# Mutating a nanobody against an Arcobacter Hpt domain-containing protein

The target was the Hpt domain-containing protein of Arcobacter sp. FWKO B.

Target sequence: MIMNKKIDFNYLADELDFEIQDVKMLFNLFITNSLEMISKLKQYAKEKKYEQLYISAHALKGSASNLLFDEIYNKAKEIEIKAQNNEEVDYTQEIQAIENIILELKKNNKTE

Starting nanobody, numbered sequentially: EVQLQASGGGLVQAGGSLRLSCAASGRLFSFYDVAWFRQAPGKEREFVTAISWNGGSTSYTDSVKGRFTISRDNAKNTVYLEMNSLKPEDTAVYYCATVLFGDRDLWGRPEYYQYWGQGTQVTVSS

Computed backbone of the complex, before any changes:
């Protein structure tokens, strides 16, 4: 559960039925992987490569879902749907919004 | 990062059996979906089967259903592919691949996977 971009890792571990040490490691991996995915989303959106944009958004959606990051999940799902339909819309604002959420999570939840 | 080692290939007569293993490094491997792909000479790499990270879901390409079984042992960081009733058309290099938390909707897409093992050759003689 994300509350003001601050994660309650004990609650999250309990909800996922994971060891808290693993949840903290998965969070760090999610941050690293999702920032790389953001770079790909920006590139594919600029190049209008909607198949690749769909695949990358789907991957980000899945990672967010498994860690219960609902806001990221919902925004990635919107991109995924539009890209799957080859919609020629401006993806930049929504991609930037996701990146901002990821960066706030990173800032506010530094783990060892 | 995950390093994958596929093994267990070999030469077998049609109708025979083989068991492939995909052994992984890394504490977090139990959170990765794993797929097997195969590539025959002159052909595109094709999806064979996958298993979800929690073991709750599997999928098989039609040509192997009923003959192949995927399973995982997270305590050993290993995924297995049991291949029975092998046919000459199963001849290929078999690769395992993995992705963190994966989603079965994209299991068939090679570009979805983050890490790939080196292949193991399976040859089925007629």
């Amino acid at each position: 559960m994300i509350m003001n971009k601050k994660i309650d890792f004990n609650y999250l571990a309990d909800e996922l039925d994971f060891e808290i040490q693993d949840v903290k490691m998965l969070f760090n991996l999610f941050i690293t992987n999702s920032l790389e995915m953001i770079s790909k989303l920006k590139q594919y959106a600029k190049e209008k490569k909607y198949e690749q944009l769909y695949i990358s958004a789907h991957a980000l959606k899945g990672s967010a879902s498994n860690l219960l990051f609902d806001e990221i999940y919902n925004k990635a799902k919107e991109i995924e749907i539009k890209a799957q339909n080859n919609e020629e819309v401006d993806y930049t604002q929504e991609i930037q919004a996701i990146e901002n959420i990821i960066l706030e999570l990173k800032k506010n939840n530094k783990t060892e | 990062e995950v390093q994958l080692q596929a093994s267990g290939g070999g030469l077998v007569q049609a109708g025979g059996s083989l068991r492939l293993s995909c052994a992984a490094s890394g504490r977090l491997f139990s959170f990765y979906d794993v797929a097997w792909f195969r590539q025959a000479p002159g052909k595109e790499r094709e999806f064979v089967t996958a298993i979800s990270w929690n073991g709750g879901s599997t999928s098989y390409t039609d040509s192997v259903k009923g003959r192949f079984t995927i399973s995982r042992d997270n305590a050993k960081n290993t995924v297995y592919l049991e291949m029975n009733s092998l046919k000459p058309e199963d001849t290929a290099v078999y690769y395992c691949a993995t992705v963190l938390f994966g989603d079965r909707d994209l299991w068939g897409r090679p570009e979805y996977y983050q890490y790939w093992g080196q292949g193991t050759q399976v040859t089925v003689s007629s």

All structures and binding effects described here were computed, not measured.

## 1. L100P, D105I and Y112W

The L100P, D105I and Y112W variant was predicted to bind far less strongly than the starting design, which remained the reference. In CDR3, L100 had rested against target L29 and Y112 against target A59, while D105 had no stable contact. The variant could not be placed reliably. Proline may have distorted the loop, or tryptophan crowded the helix, but the effects could not be separated.

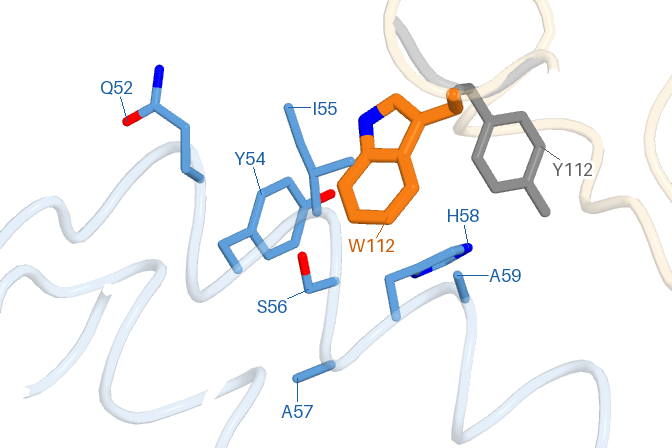
Y112W laid onto the earlier pose near target I55, H58 and A59, with the old side chain gray, the new one orange and target residues blue. Here and below, any dashes link polar atoms that lie close in one sampled model; the text counts only contacts that most of the models share.

## 2. D103S

With D103S present, the predicted hold on the target stayed about the same, and the mutation was not kept. Serine reproduced this CDR3 aspartate's hydrogen bond and packing with target H58, although binder F101 lost contact with target F18. In this background, a small polar group apparently sufficed.

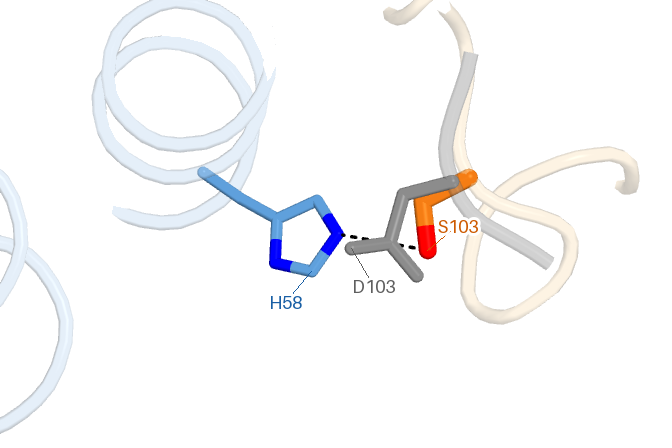
D103S beside target H58.

## 3. W53F

The binder bearing W53F was expected to stick less well than the reference and was set aside. The CDR2 tryptophan had leaned on target F18, whereas the smaller phenylalanine made no lasting contact. Shorter reach may have mattered here, and a new backbone hydrogen bond from binder F101 to target N66 did not compensate.

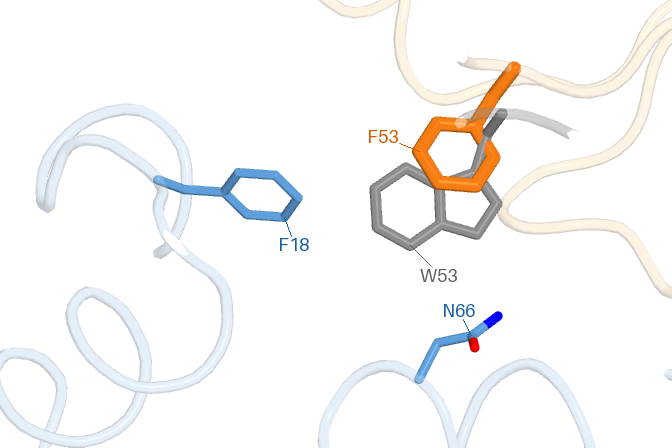
W53F with target F18 and N66.

## 4. Y32L

The Y32L variant was predicted to bind less strongly and was dropped. Y32, in CDR1, had only grazed target L29. Leucine lost even that, and binder F101 came away from target L67, suggesting that the aromatic ring helped support neighboring CDR3.

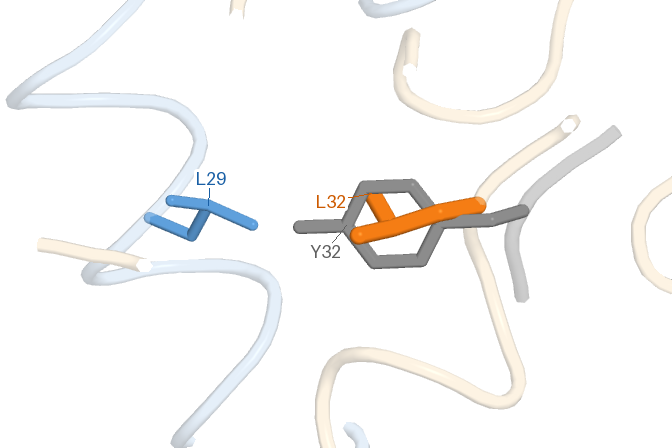
Y32L near target L29.

## 5. F101Y

With F101Y, the modelled grip loosened sharply, so the reference stood. F101, in CDR3, had nestled among target F18, L26, N66 and L67, but tyrosine gave no dependable pose. Its hydroxyl probably found neither room nor a partner in this largely hydrophobic pocket.

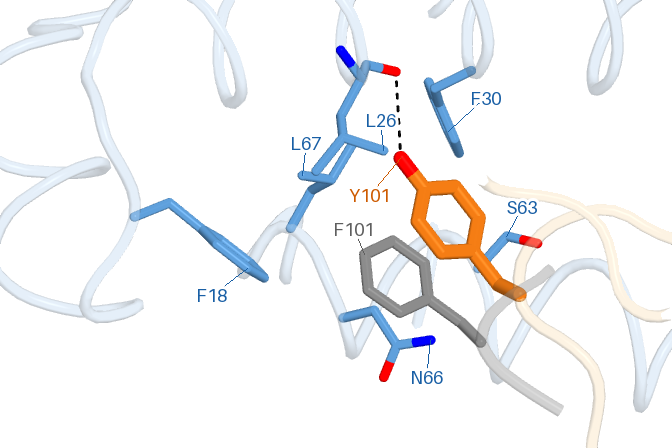
F101Y among target F18, L26, N66 and L67.

## 6. F31D

The binder bearing F31D fared far worse in predicted binding and was discarded. The CDR1 phenylalanine had covered target F18, D22 and L26, and without it no convincing complex emerged. Aspartate presumably sacrificed nonpolar packing while bringing a negative charge close to target D22.

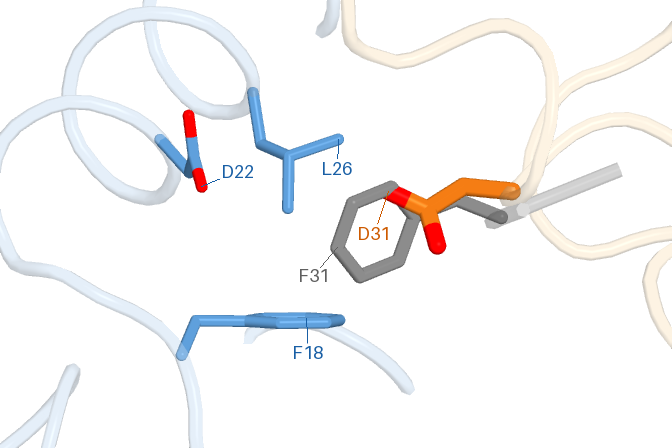
F31D facing target F18, D22 and L26.

## 7. D103K

The D103K variant was computed to bind far more weakly and was not retained. Where aspartate had hydrogen-bonded to target H58, lysine left the binding mode uncertain. A long, positive side chain was probably a poor substitute for a short hydrogen-bond acceptor beside the histidine.

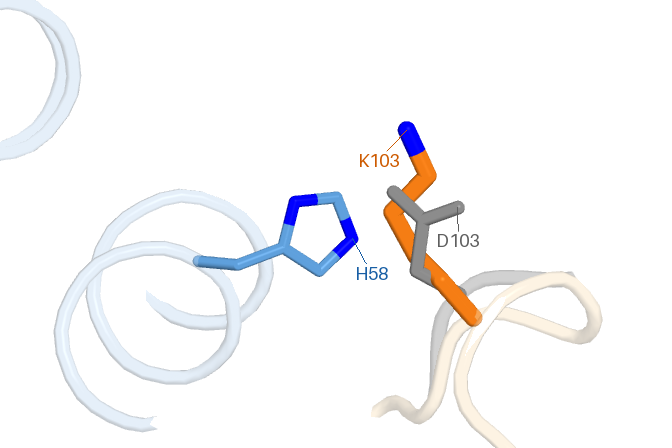
D103K next to target H58.

## 8. L28R, F101Q and L106Y

With L28R, F101Q and L106Y together, the predicted hold weakened greatly, and none was kept. L28, in CDR1, had lain against target M25, L26 and L29, F101 had filled its pocket, and L106, in CDR3, had met target I55 and H58. No reliable pose remained. Making these hydrophobic contacts more polar was a plausible cause, though no single mutation could be blamed.

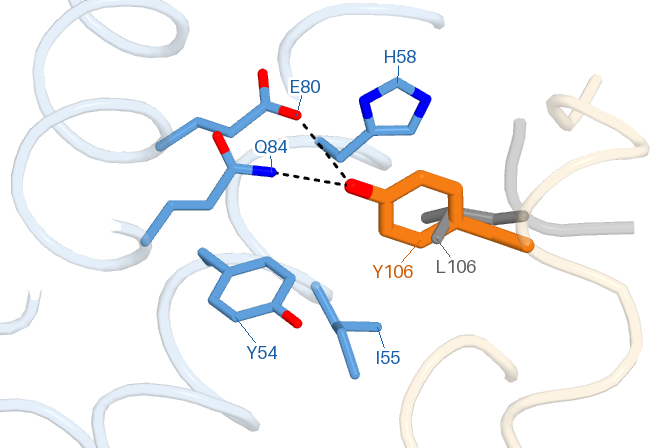
L106Y near target Y54, I55 and H58.

## 9. R27K, L28Q and L100R

The binder bearing R27K, L28Q and L100R was expected to stick far less well, leaving the reference unchanged. R27, in CDR1, had formed a salt bridge with target D22 and lain along target M25, while both leucines had touched target L29. The variant could not be positioned with confidence. Since lysine preserved the charge, the polar replacements for leucine were the likelier culprits.

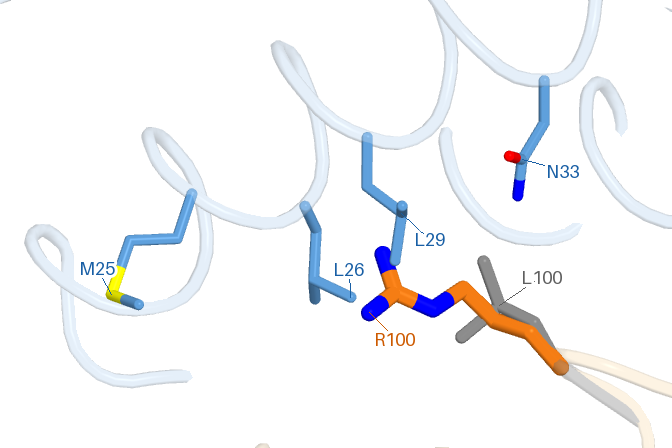
L100R laid onto the earlier pose near target L26, L29 and N33.

## 10. Y32F

The Y32F variant was predicted to bind far more strongly and became the reference. Phenylalanine settled against target L29, which tyrosine had merely brushed, and binder Y112 gained contact with target H58. Taken with Y32L, this suggested that the site favored an aromatic ring, which could sit more snugly against the target leucine without a hydroxyl.

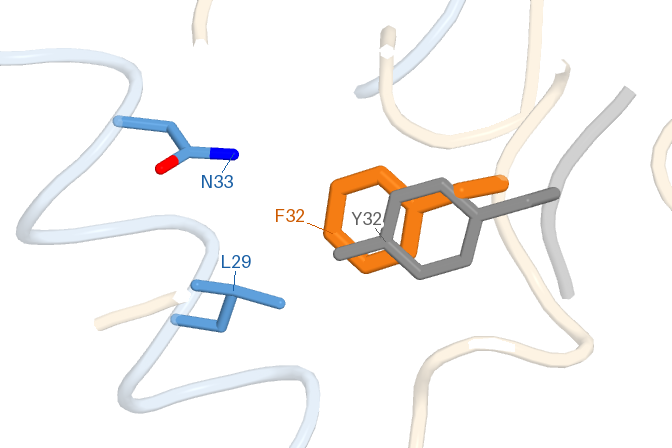
Y32F with target L29 and N33.

## 11. L106F

With L106F added, the modelled hold tightened, and the mutation was carried forward with Y32F. Leucine by then touched target Y54, I55 and H58, and phenylalanine kept the same partners. The contacts alone did not explain the gain, though a broader ring may have covered this partly aromatic surface better.

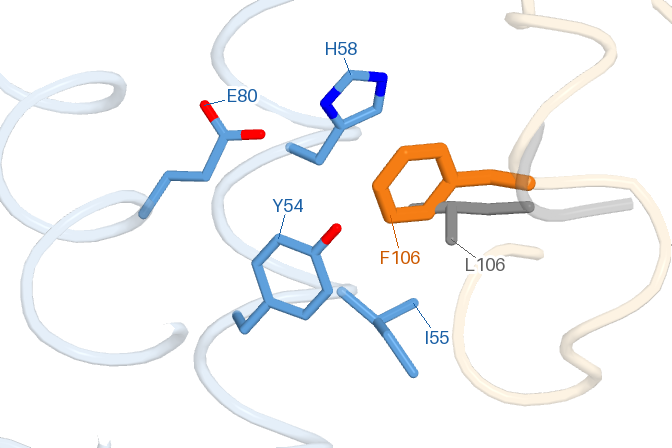
L106F against target Y54, I55 and H58.

## 12. R109G, E111F and Y113E

The binder bearing R109G, E111F and Y113E was predicted to stick far worse than the reference and was dropped. In CDR3, R109 had formed a salt bridge with target E51 and touched target I55, E111 had met target Q52 and I55, and Y113 had skimmed target K40. The variant had no trustworthy pose. Lost packing or a loop loosened by glycine could have contributed, but the cause remained unresolved.

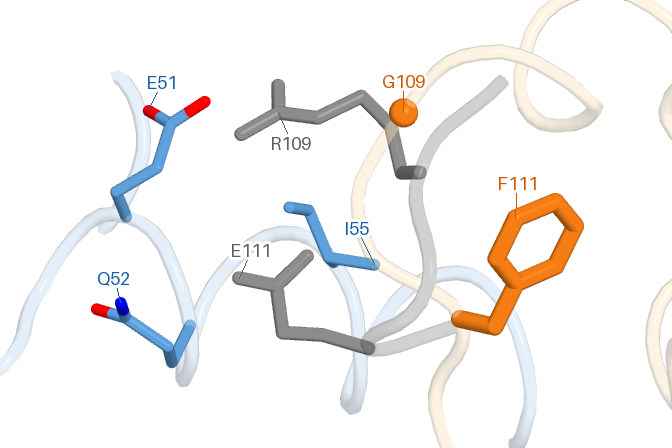
E111F and R109G laid onto the earlier pose near target E51, Q52 and I55.

## 13. D103S

The D103S variant, now built on Y32F and L106F, was computed to bind less strongly and was not kept. This time serine lost the hydrogen bond to target H58 and scarcely reached it. The loop may have been seated differently, so that a substitution tolerated earlier fell short.

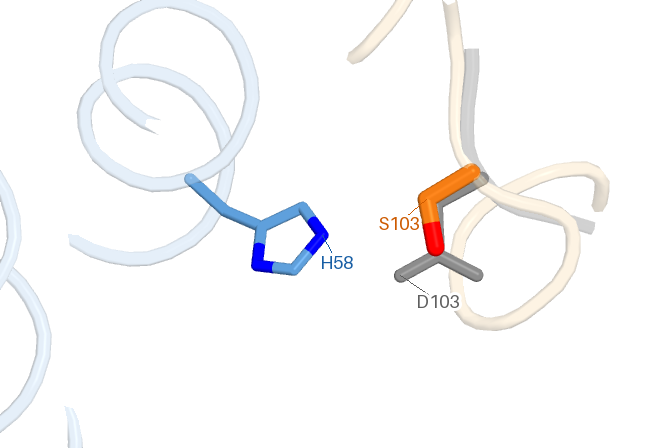
D103S near target H58.

## 14. W53R, R109Y and Y115H

With W53R, R109Y and Y115H together, the predicted grip tightened, and all three entered the reference. R53 gave up tryptophan's contact with target F18 and only brushed target N66. Y109 stayed against target I55 without the salt bridge to E51. H115, in CDR3, kept tyrosine's hydrogen bond to target N33 but not its packing. Elsewhere, binder L28 gained contact with target D22, and binder Q114 stopped packing against target N33.

These changes, mostly losses, did not explain the improvement or single out a mutation. They did suggest that the E51 salt bridge and the contact from binder position 53 to target F18 were dispensable in this combination.

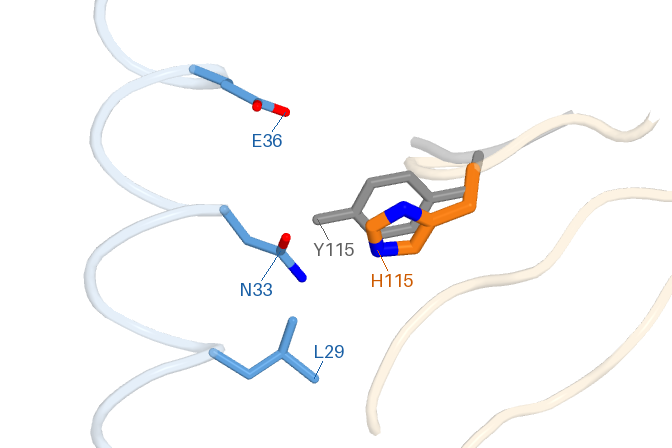
Y115H with target L29, N33 and E36.

## 15. D103L

The binder bearing D103L was expected to stick far less well and was set aside. Leucine could not hydrogen-bond to target H58 and hardly touched it, while binder L28 lost target D22. As with lysine and serine, the result fitted a need for a short polar group that could reach the histidine.

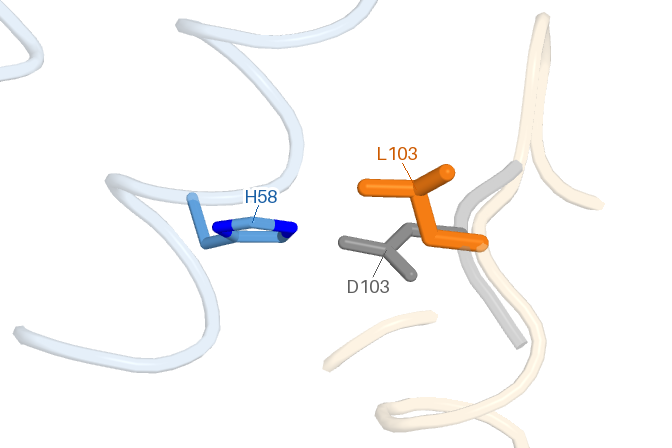
D103L beside target H58.

## 16. F101L

The F101L variant was predicted to bind far more weakly, and the reference stood. Leucine retained target N66 but lost F18, L26 and L67, and binder L28 again left target D22. New contacts from binder L100 to target L26 and binder E111 to target I55 did not compensate. With tyrosine also disfavored, the pocket seemed to suit phenylalanine's size and nonpolar character closely.

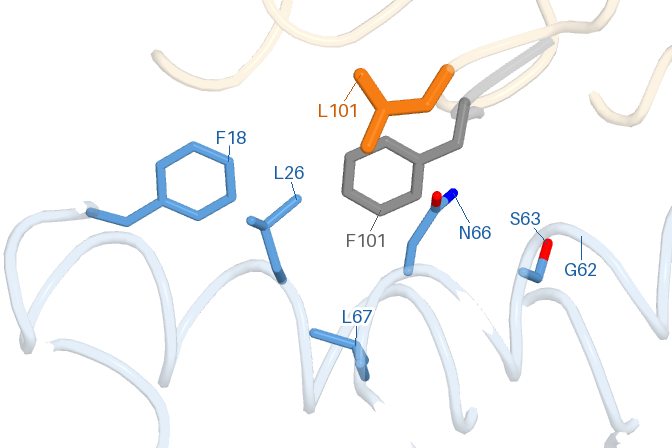
F101L among target F18, L26, N66 and L67.

## What the target wants from a binder

The best design came from variant 14 and carried Y32F, W53R, L106F, R109Y and Y115H. It was predicted to bind far better than the start, with a confidently modelled interface.

Final sequence: EVQLQASGGGLVQAGGSLRLSCAASGRLFSFFDVAWFRQAPGKEREFVTAISRNGGSTSYTDSVKGRFTISRDNAKNTVYLEMNSLKPEDTAVYYCATVLFGDRDFWGYPEYYQHWGQGTQVTVSS

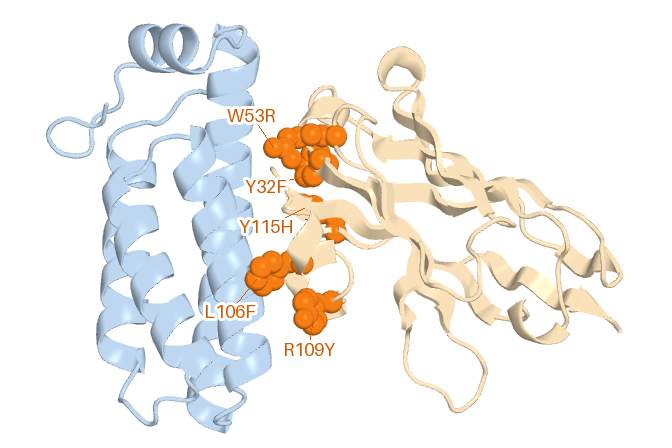
The final complex, with the target pale blue, the binder pale orange and side chains differing from the start as orange spheres.

The predictions favored hydrophobic coverage of target F18, L26, L29 and L67, with phenylalanines at binder positions 31, 32 and 101. Binder L28 and L100 completed that patch, bordered by the salt bridge from binder R27 to target D22, though these three were never mutated alone.

Along target Y54 to A59, the predictions favored phenylalanine at binder position 106 and aspartate at 103, hydrogen-bonded to target H58. Binder Y109 and Y112 added packing on that helix, while binder Q114 and H115 hydrogen-bonded to target N33, with their individual contributions untested.

The changes to avoid, on these predictions, were charge or hydroxyl groups within the hydrophobic patch, leucine in place of the rings at binder positions 32 and 101, and long positive or nonpolar side chains at 103.